Mutating a minibinder against a Streptomyces DUF192 protein

A leucine on one of the target's loops stood out at this site, with binder side chains gathered around it. The target was a DUF192 domain-containing protein from Streptomyces, possibly a single domain of it, and the binder was a helical miniprotein of 94 residues. Every structure and binding effect here was computed, and only experiments could confirm them.

Target sequence: MRTWRDGDGTLTVDTDSGAGPEGQAVPLRIAASYRARTKGLLGRDGIEGAMMLTPCGSVHTFRMRFPIDVAYLDRKFTVLAVTTMKPGRLGLPRLRARHVVEAEAGAMERWGVRPGVRLELKAASATAPETS

Starting binder: MKEEKMSDKEKKELKKQLKEFVKGYAEQIEEVDIEEDEEKVGMFAEAFKIASEVVKNAEEFLEILEEFLEEAMESKKTGKQFKFLKKLKEELFN

Co-folded model of the target and the binder:
């Protein structure tokens, strides 16, 4: 039922330990529209933070300039698999996946994103946000 | 500059990746209750359409994909695999 929109947000790794980098917030870009998912990371030489593509069950890296880490998530945002993809590849399908999160190669390990971990993904609020 | 043709090596690699893709799907569909297959077909059809818009030769990519789907449908491993491939081909190529 949830409908995502293009925009910014935050990614938090939800673990029982609550220690170290697993609790930190990562800047998130949300690509939900066809246009945004088609553009993805094309034209870039890298990425800071993460980008979520949704809905998404497989990805490709054609015309990418750099390798990426890809985390496949089920409907509950539990990580099903993490892989590193070189440019020019067609990713394998994941029938249970509903969302994909892309990041710099090596970032998922640094963030503690691994199979079985649940991610918290929040879109930036449009209501009465705190001012900085 | 407009449409750079894929080399023979690039075409062979694409066909290899398509085989791995369909094999991965076939392995999963037998283990999953996929009564929601219209949603999944749509997701994968859209993924292929997105890829076709970014590869260096969209026409050659789509030709290879359509030929591959037709060949895979003729080899029919199970009813579920055939139905998936048929729906996928229809979504992509009408």
């Amino acid at each position: 039922m949830r409908t995502w929109r293009d925009g910014d947000g935050t990614l938090t790794v939800d673990t029982d330990s609550g220690a170290g980098p697993e609790g930190q917030a990562v800047p998130l870009r949300i690509a939900a529209s066809y246009r945004a998912r088609t553009k993805g990371l094309l034209g870039r030489d890298g990425i800071e933070g993460a980008m979520m593509l949704t809905p998404c069950g497989s990805v490709h890296t054609f015309r990418m300039r750099f390798p990426i880490d890809v985390a496949y998530l089920d409907r509950k945002f539990t990580v099903l698999a993490v892989t590193t993809m070189k440019p020019g590849r067609l990713g394998l399908p994941r029938l249970r996946a509903r969302h994909v999160v892309e990041a710099e190669a090596g970032a998922m390990e640094r963030w503690g994103v691994r199979p079985g971990v649940r991610l918290e993904l929040k879109a930036a609020s449009a209501t009465a946000p705190e001012t900085s | 500059m407009k449409e750079e043709k894929m080399s023979d090596k690039e075409k062979k690699e694409l066909k290899k990746q398509l085989k791995e893709f369909v094999k991965g799907y076939a392995e999963q569909i037998e283990e999953v209750d996929i009564e929601e297959d219209e949603e999944k077909v749509g997701m994968f059809a859209e993924a292929f359409k997105i890829a076709s818009e970014v590869v260096k030769n969209a026409e050659e990519f789509l030709e290879i994909l359509e030929e591959f789907l037709e060949e895979a449908m003729e080899s029919k491993k199970t009813g579920k695999q055939f139905k998936f491939l048929k729906k996928l081909k229809e979504e992509l190529f009408n």

That leucine was the target's Leu95. The binder's first helix lay along the target loop from Arg89 to Leu95, while its second ran past Cys56 to Ser58 and on toward His60, Phe62 and the helix carrying Tyr34. Each step mutated the current lead, initially the starting binder, and was compared with it.

Step 1. Phenylalanine 21 to alanine with isoleucine 50 to leucine — predicted call: worse. In the binder's first helix, Phe21 had rested against the target's Leu90, Leu92 and Pro93, whereas alanine only grazed Leu92. In the second helix, Leu50 kept the target's Tyr34 and Thr38 but lost Arg37. Both mutations gave up packing, so either could have been responsible, and neither was kept.

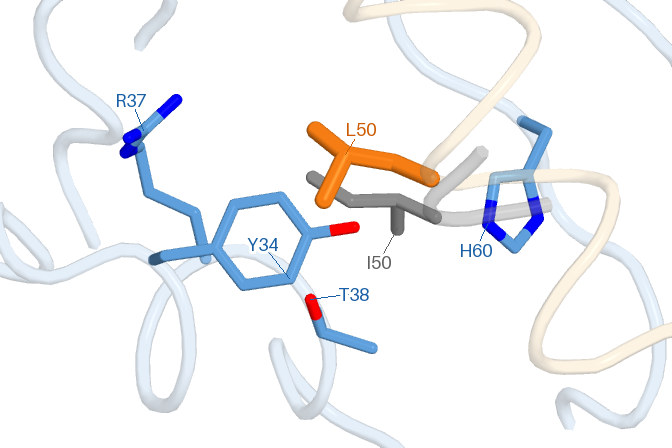
Isoleucine 50 to leucine near the target's Tyr34, Arg37, Thr38 and His60, with the old side chain gray, the new one orange and target residues blue. Each close-up shows one of several predicted models, with close polar atoms joined by dashes; the text goes by what most predictions agree on, which may be fewer bonds.

Step 2. Consider glutamate 20 to tyrosine with glutamate 53 to methionine, which weakened predicted binding. Binder position 20 only brushed the target's Leu92, before and after. Met53, in the second helix, still leaned on the target's Tyr34 but lost glutamate's hydrogen bond to it. That was a plausible cost, though the pairing left it unproven. The lead stayed unchanged.

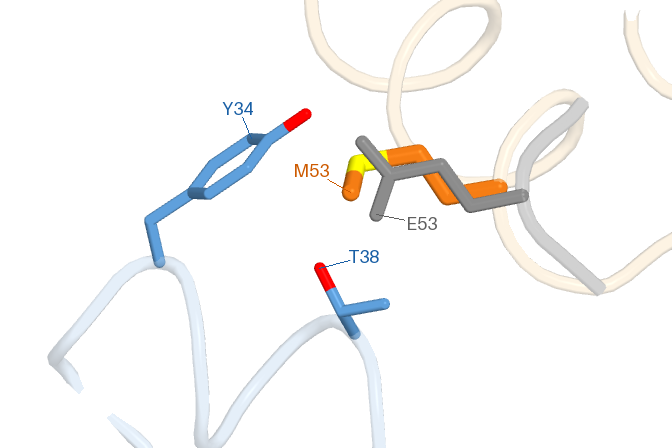
Glutamate 53 to methionine beside the target's Tyr34 and Thr38.

Step 3. Here phenylalanine 21 to leucine lowered modelled binding. Leucine reached the same target residues, Leu90, Leu92 and Pro93. Elsewhere, the binder's Gln17 lost its packing against Leu90, and its Met43 picked up the target's Arg98. A broad, flat ring probably fitted this loop better than a smaller branched chain, so phenylalanine stayed.

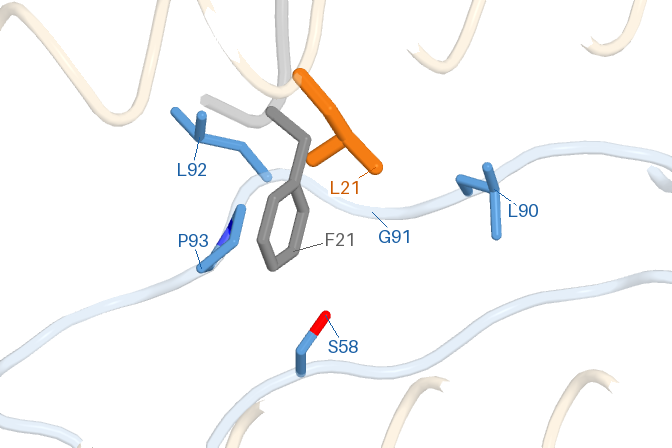
Phenylalanine 21 to leucine with the target's Ser58 and Leu90 through Pro93.

Step 4. Tyrosine 25 to histidine, compared with the current lead, was predicted to reduce affinity sharply and was dropped. Tyr25, in the binder's first helix, had covered part of the target's Leu95. The variant could not be placed reliably, so its contacts were unknown. A smaller, more polar ring may have been a poor neighbour for leucine.

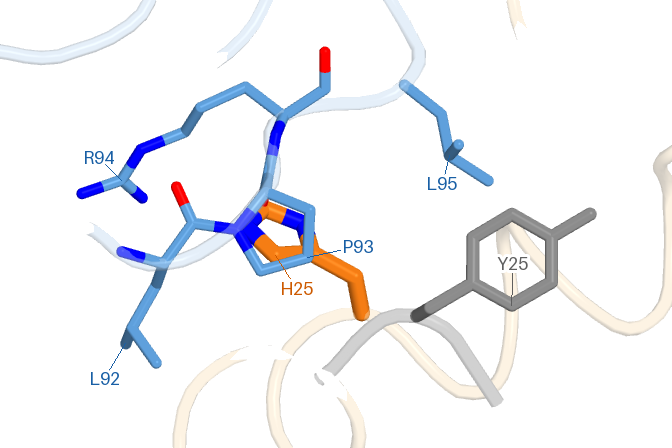
Tyrosine 25 to histidine, laid onto the earlier design's pose, with the target's Leu92 through Leu95.

Step 5. Predicted binding verdict, leucine 18 to histidine in the binder: much worsened. Leu18, also in the first helix, had made a hydrophobic contact with the target's Leu90. No dependable complex emerged, but burying a polar ring there could have cost both hydration and fit. Leucine was retained.

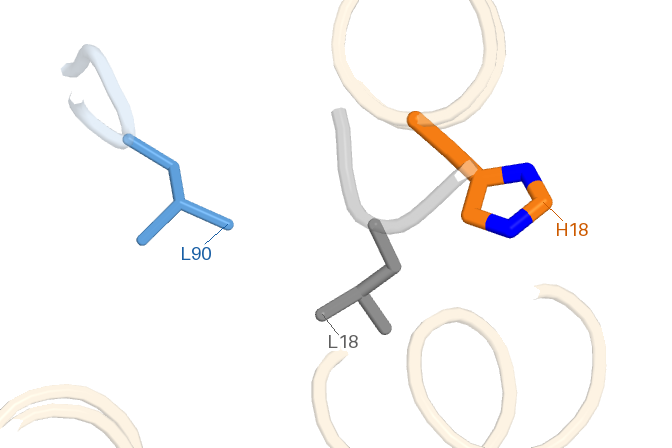
Leucine 18 to histidine next to the target's Leu90.

Step 6. Expected effect on affinity, lysine 49 to isoleucine with phenylalanine 61 to threonine: strongly detrimental. Lys49, in the binder's second helix, had just skimmed the target's Tyr34, while Phe61, in the third, had met the target's Phe62. Losing that aromatic contact may have mattered, but the binding geometry was uncertain and the mutations could not be separated. Both were discarded.

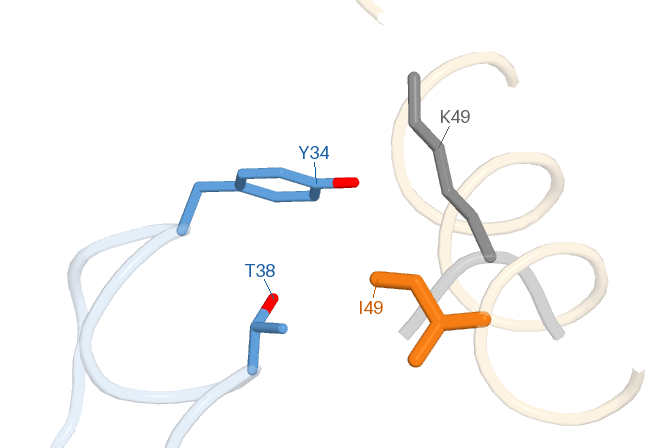
Lysine 49 to isoleucine near the target's Tyr34 and Thr38.

Step 7. Phenylalanine 21 to methionine with isoleucine 50 to proline — computed call: worse. The model did not settle on a trustworthy arrangement. Methionine removed the ring facing the target's Leu90, Leu92 and Pro93. Proline, which lacks a backbone amide hydrogen, may have distorted the binder's second helix where it met the target's Tyr34, Arg37 and Thr38. Neither went forward.

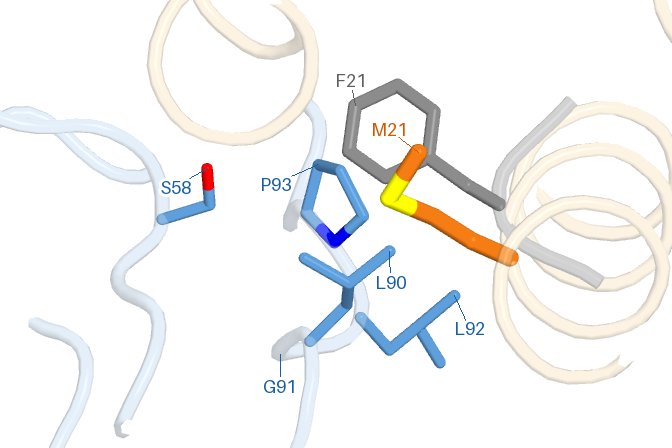
Phenylalanine 21 to methionine with the target's Ser58 and Leu90 through Pro93.

Step 8. Consider glutamate 13 to serine with phenylalanine 61 to leucine, which greatly worsened predicted binding and was rejected. Glu13, in the binder's first helix, had formed a salt bridge with the target's Arg89, which neutral serine could not replace. The ring facing the target's Phe62 was also gone, as in step 6. With no reliable structure, the cause remained open.

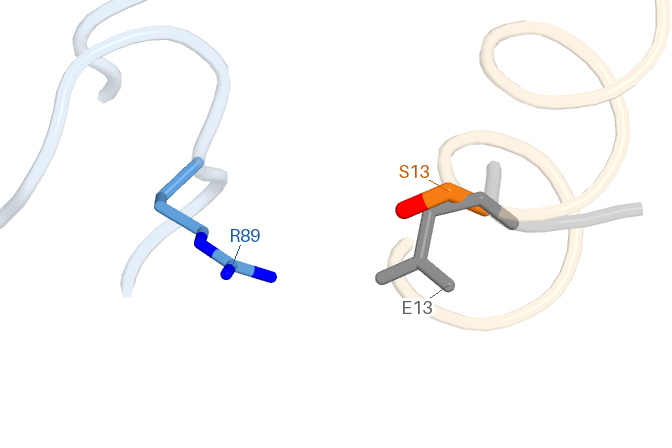
Glutamate 13 to serine beside the target's Arg89.

Step 9. Here phenylalanine 44 to valine lowered computed binding. From the binder's second helix, Phe44 had bridged two target loops, touching Gly57 and Ser58 on one and Pro93 and Leu95 on the other. Valine hardly reached Leu95. Other contacts shifted too, with the binder's Ala51 leaving the target's His60 and Phe62 for Leu90. The large ring, which was kept, apparently helped seat the helix.

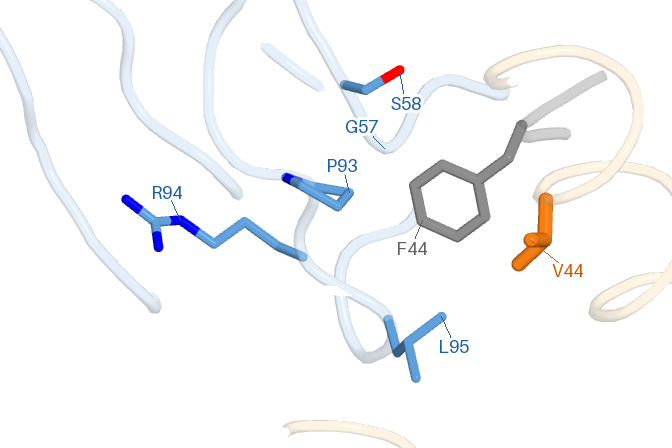
Phenylalanine 44 to valine with the target's Gly57, Ser58 and Pro93 through Leu95.

Step 10. Glutamate 20 to isoleucine with valine 55 to tryptophan, set against the current lead, was predicted to reduce affinity. Binder position 20 remained at the fringe of the target's Leu92. Trp55, in the loop after the second helix, sat against the target's Phe62 just as valine had. The contacts did not explain the decline, and the pair was dropped.

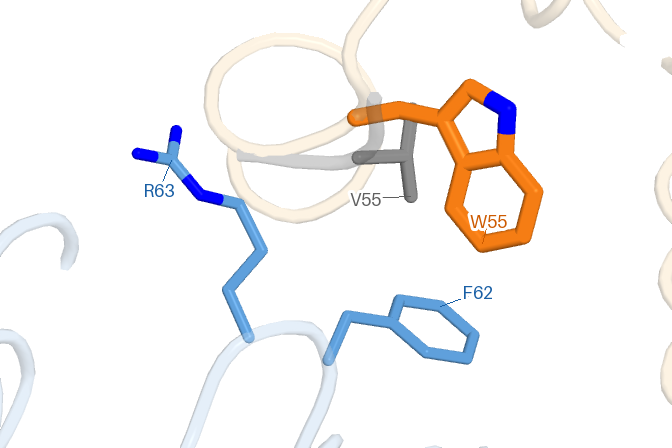
Valine 55 to tryptophan near the target's Phe62 and Arg63.

Step 11. Modelled binding verdict, tyrosine 25 to methionine with valine 55 to serine in the binder: about steady. Met25 touched the target's Pro93 and Leu95 only lightly, and Ser55 traded packing on Phe62 for a faint contact with Arg63. The binder's Phe21 gained the target's Ser58, perhaps compensating. Alongside step 4, this suggested that position 25 could tolerate a nonpolar chain without a ring. The lead was not replaced.

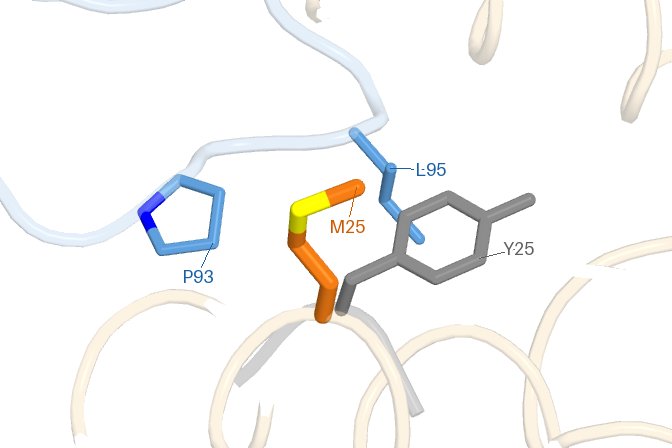
Tyrosine 25 to methionine beside the target's Pro93 and Leu95.

Step 12. Predicted effect on affinity, lysine 49 to serine: detrimental. The binder's Lys49 had made so little contact with the target's Tyr34 that the interface offered no clear explanation, and the variant's placement was unreliable. Serine and the isoleucine of step 6 both remove a charge and favor helices less than lysine, which might have mattered. Lysine stayed.

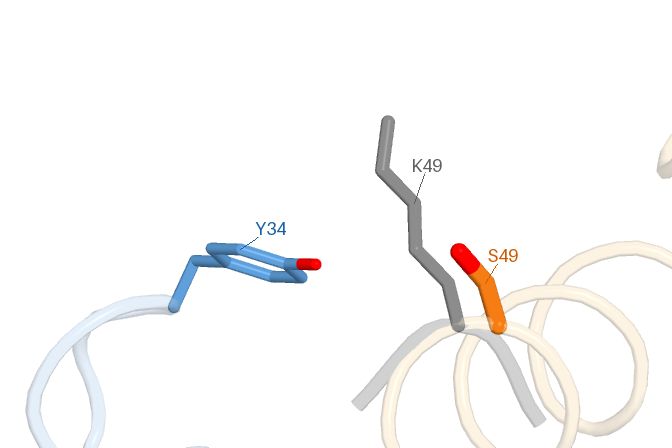
Lysine 49 to serine next to the target's Tyr34.

Step 13. Phenylalanine 21 to glutamine — predicted call: worse. Glutamine still lay against the target's Leu90, Leu92 and Pro93, and even added a hydrogen bond to the Gly91 backbone, but was not adopted. Every variant lacking Phe21 had fallen behind, which suggested that the ring's size and shape counted for more than simply reaching the same neighbours.

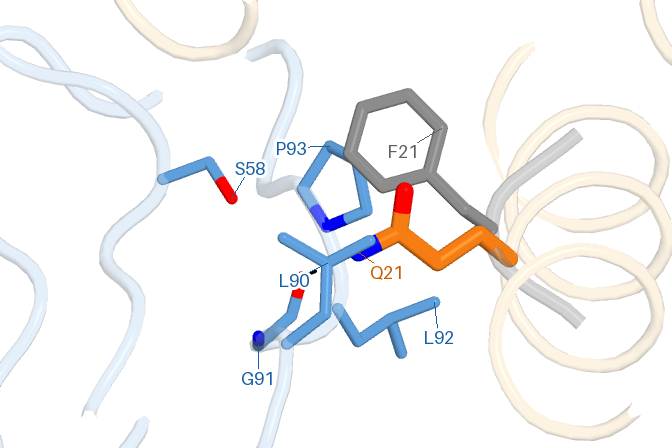
Phenylalanine 21 to glutamine with the target's Ser58 and Leu90 through Pro93.

Step 14. Consider alanine 47 to aspartate, which greatly improved predicted binding and gave a new lead. Ala47, in the binder's second helix, had scarcely reached the target's Ser58. Aspartate hydrogen-bonded to the backbone of Gly57 and Ser58 and to the Ser58 side chain. A short carboxylate suits the free backbone amides and hydroxyls of a loop, which likely explained the gain. The binder's Phe21 also gained packing on Ser58, and its Tyr25 on the target's Pro93.

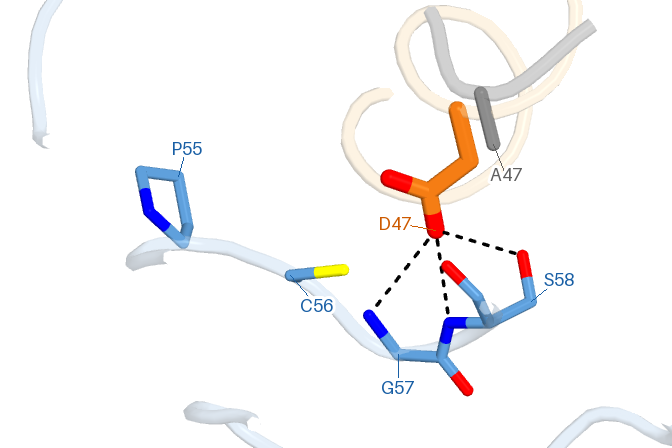
Alanine 47 to aspartate with the target's Pro55 through Ser58.

Step 15. Here glutamine 17 to histidine lowered modelled binding relative to the Asp47 lead. Gln17, in the binder's first helix, had hydrogen-bonded to the backbone of the target's Gly88 and Leu90. Histidine lay against Arg89 and Leu90 without those bonds. Glutamine's long, flexible amide probably reached the backbone more easily, and it was retained.

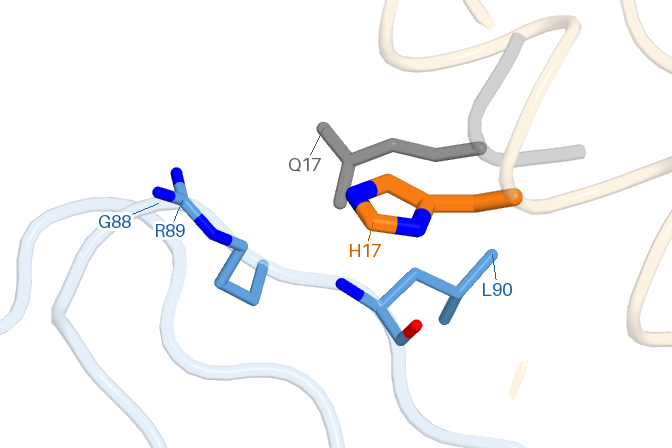
Glutamine 17 to histidine beside the target's Gly88, Arg89 and Leu90.

Step 16. Glutamate 46 to serine with valine 54 to asparagine, compared with the current lead, was predicted to reduce affinity. In the binder's second helix, Ser46 swapped a salt bridge to the target's Arg37 for a hydrogen bond and lost Tyr34. At that helix's end, Val54 had nestled among the target's Leu42, His60, Phe62 and Arg63, while asparagine kept only His60. Either loss could have contributed, and the pair was set aside.

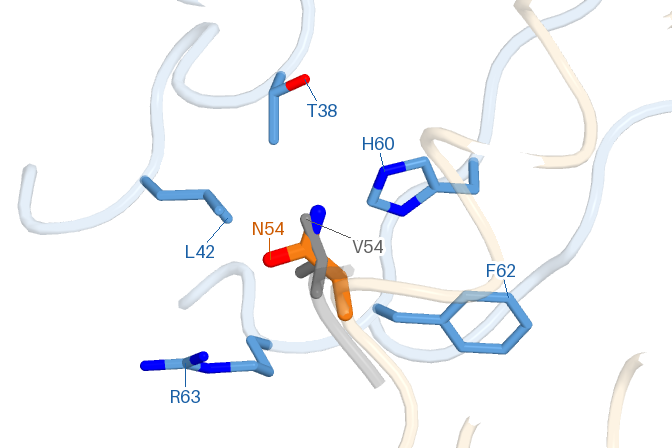
Valine 54 to asparagine among the target's Thr38, Leu42, His60, Phe62 and Arg63.

Step 17. Computed binding verdict, glutamine 17 to asparagine with valine 54 to isoleucine in the binder: much worsened. The shorter Asn17 kept the bond to the target's Leu90 backbone but lost Gly88 and Arg89, and the bulkier Ile54 lost the target's His60. The binder's Leu18 and Phe21 also came away from Leu90 and Ser58, respectively, hinting that the first helix had shifted. Neither mutation was kept.

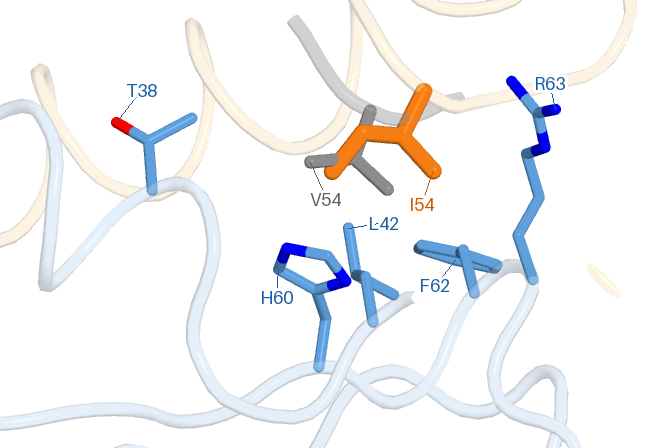
Valine 54 to isoleucine among the target's Thr38, Leu42, His60, Phe62 and Arg63.

Step 18. Expected effect on affinity, lysine 40 to isoleucine with valine 54 to asparagine: strongly beneficial, and both joined the lead. Lys40, in the binder's second helix, had placed a positive charge near the target's Arg98. Isoleucine removed it and still packed against the target's Leu95, though without lysine's bond to that backbone. The binder's Glu36 now formed a salt bridge with Arg98, and its Val32 reached Leu95. Unlike in step 16, Asn54 hydrogen-bonded to the target's His60 and the backbones of Thr38 and Arg63. Both charge relief and these bonds could have helped, but neither mutation was tested alone.

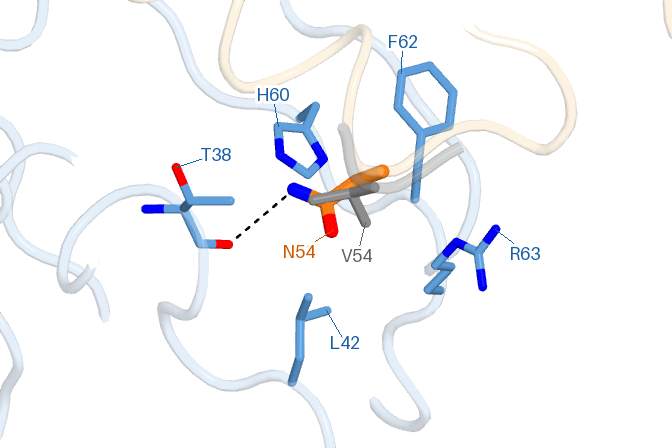
Valine 54 to asparagine with the target's Thr38, Leu42, His60, Phe62 and Arg63.

Step 19. Methionine 43 to isoleucine with phenylalanine 82 to lysine — predicted call: worse. Met43, in the binder's second helix, had stretched across the target's Pro55, Cys56, Gly57, Ala97 and Arg98, and the shorter isoleucine lost Gly57 and Ala97. Position 82, in the fourth helix, had no lasting target contact, though lysine might have disturbed the fold. The binder's Phe21 lost some packing too, and new salt bridges from its Asp37 to the target's Arg75 and Arg98 apparently did not compensate. The pair was dropped.

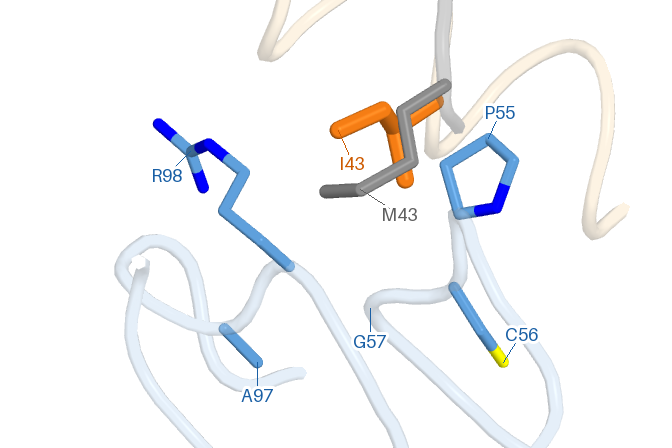
Methionine 43 to isoleucine with the target's Pro55, Cys56, Gly57, Ala97 and Arg98.

The best design overall came from step 18, combining alanine 47 to aspartate, lysine 40 to isoleucine and valine 54 to asparagine. Its predicted binding was far better than the starting binder's, and its interface was modelled with confidence.

Final binder: MKEEKMSDKEKKELKKQLKEFVKGYAEQIEEVDIEEDEEIVGMFAEDFKIASENVKNAEEFLEILEEFLEEAMESKKTGKQFKFLKKLKEELFN

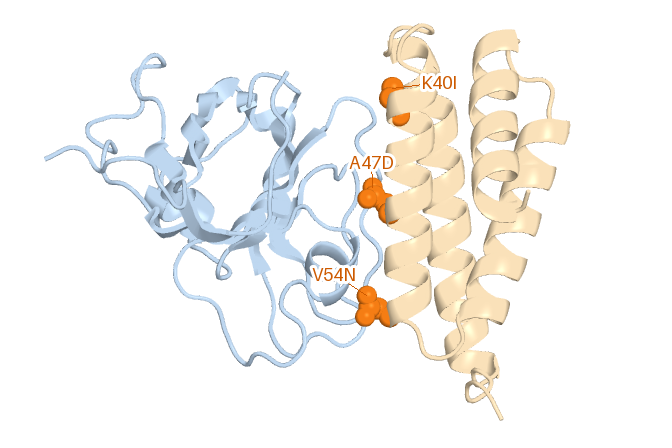
The whole final complex, with the target pale blue, the binder pale orange and side chains differing from the start as orange spheres.

The predictions favored a hydrophobic cover for the target's Leu90 to Leu95 loop, with phenylalanines at binder positions 21 and 44, leucine at 18 and nonpolar surface at 25 and 40. The clearest single gain came from aspartate at 47, facing the target's Gly57 and Ser58. The preferred binder also had a long amide at 17 for the target's backbone, methionine at 43 and isoleucine at 50, with acidic residues facing the target's Arg37, Arg75 and Arg98. Asparagine at 54, beside the target's His60, was favored only in combination with Ile40.

The predictions argued against replacing Phe21, shrinking Phe44, putting histidine at 17, 18 or 25, and changing Lys49 to serine. Less certainly, since the evidence came from paired mutations, they discouraged positive charge near the target's Arg98, proline in the binder's second helix and loss of the ring at binder position 61.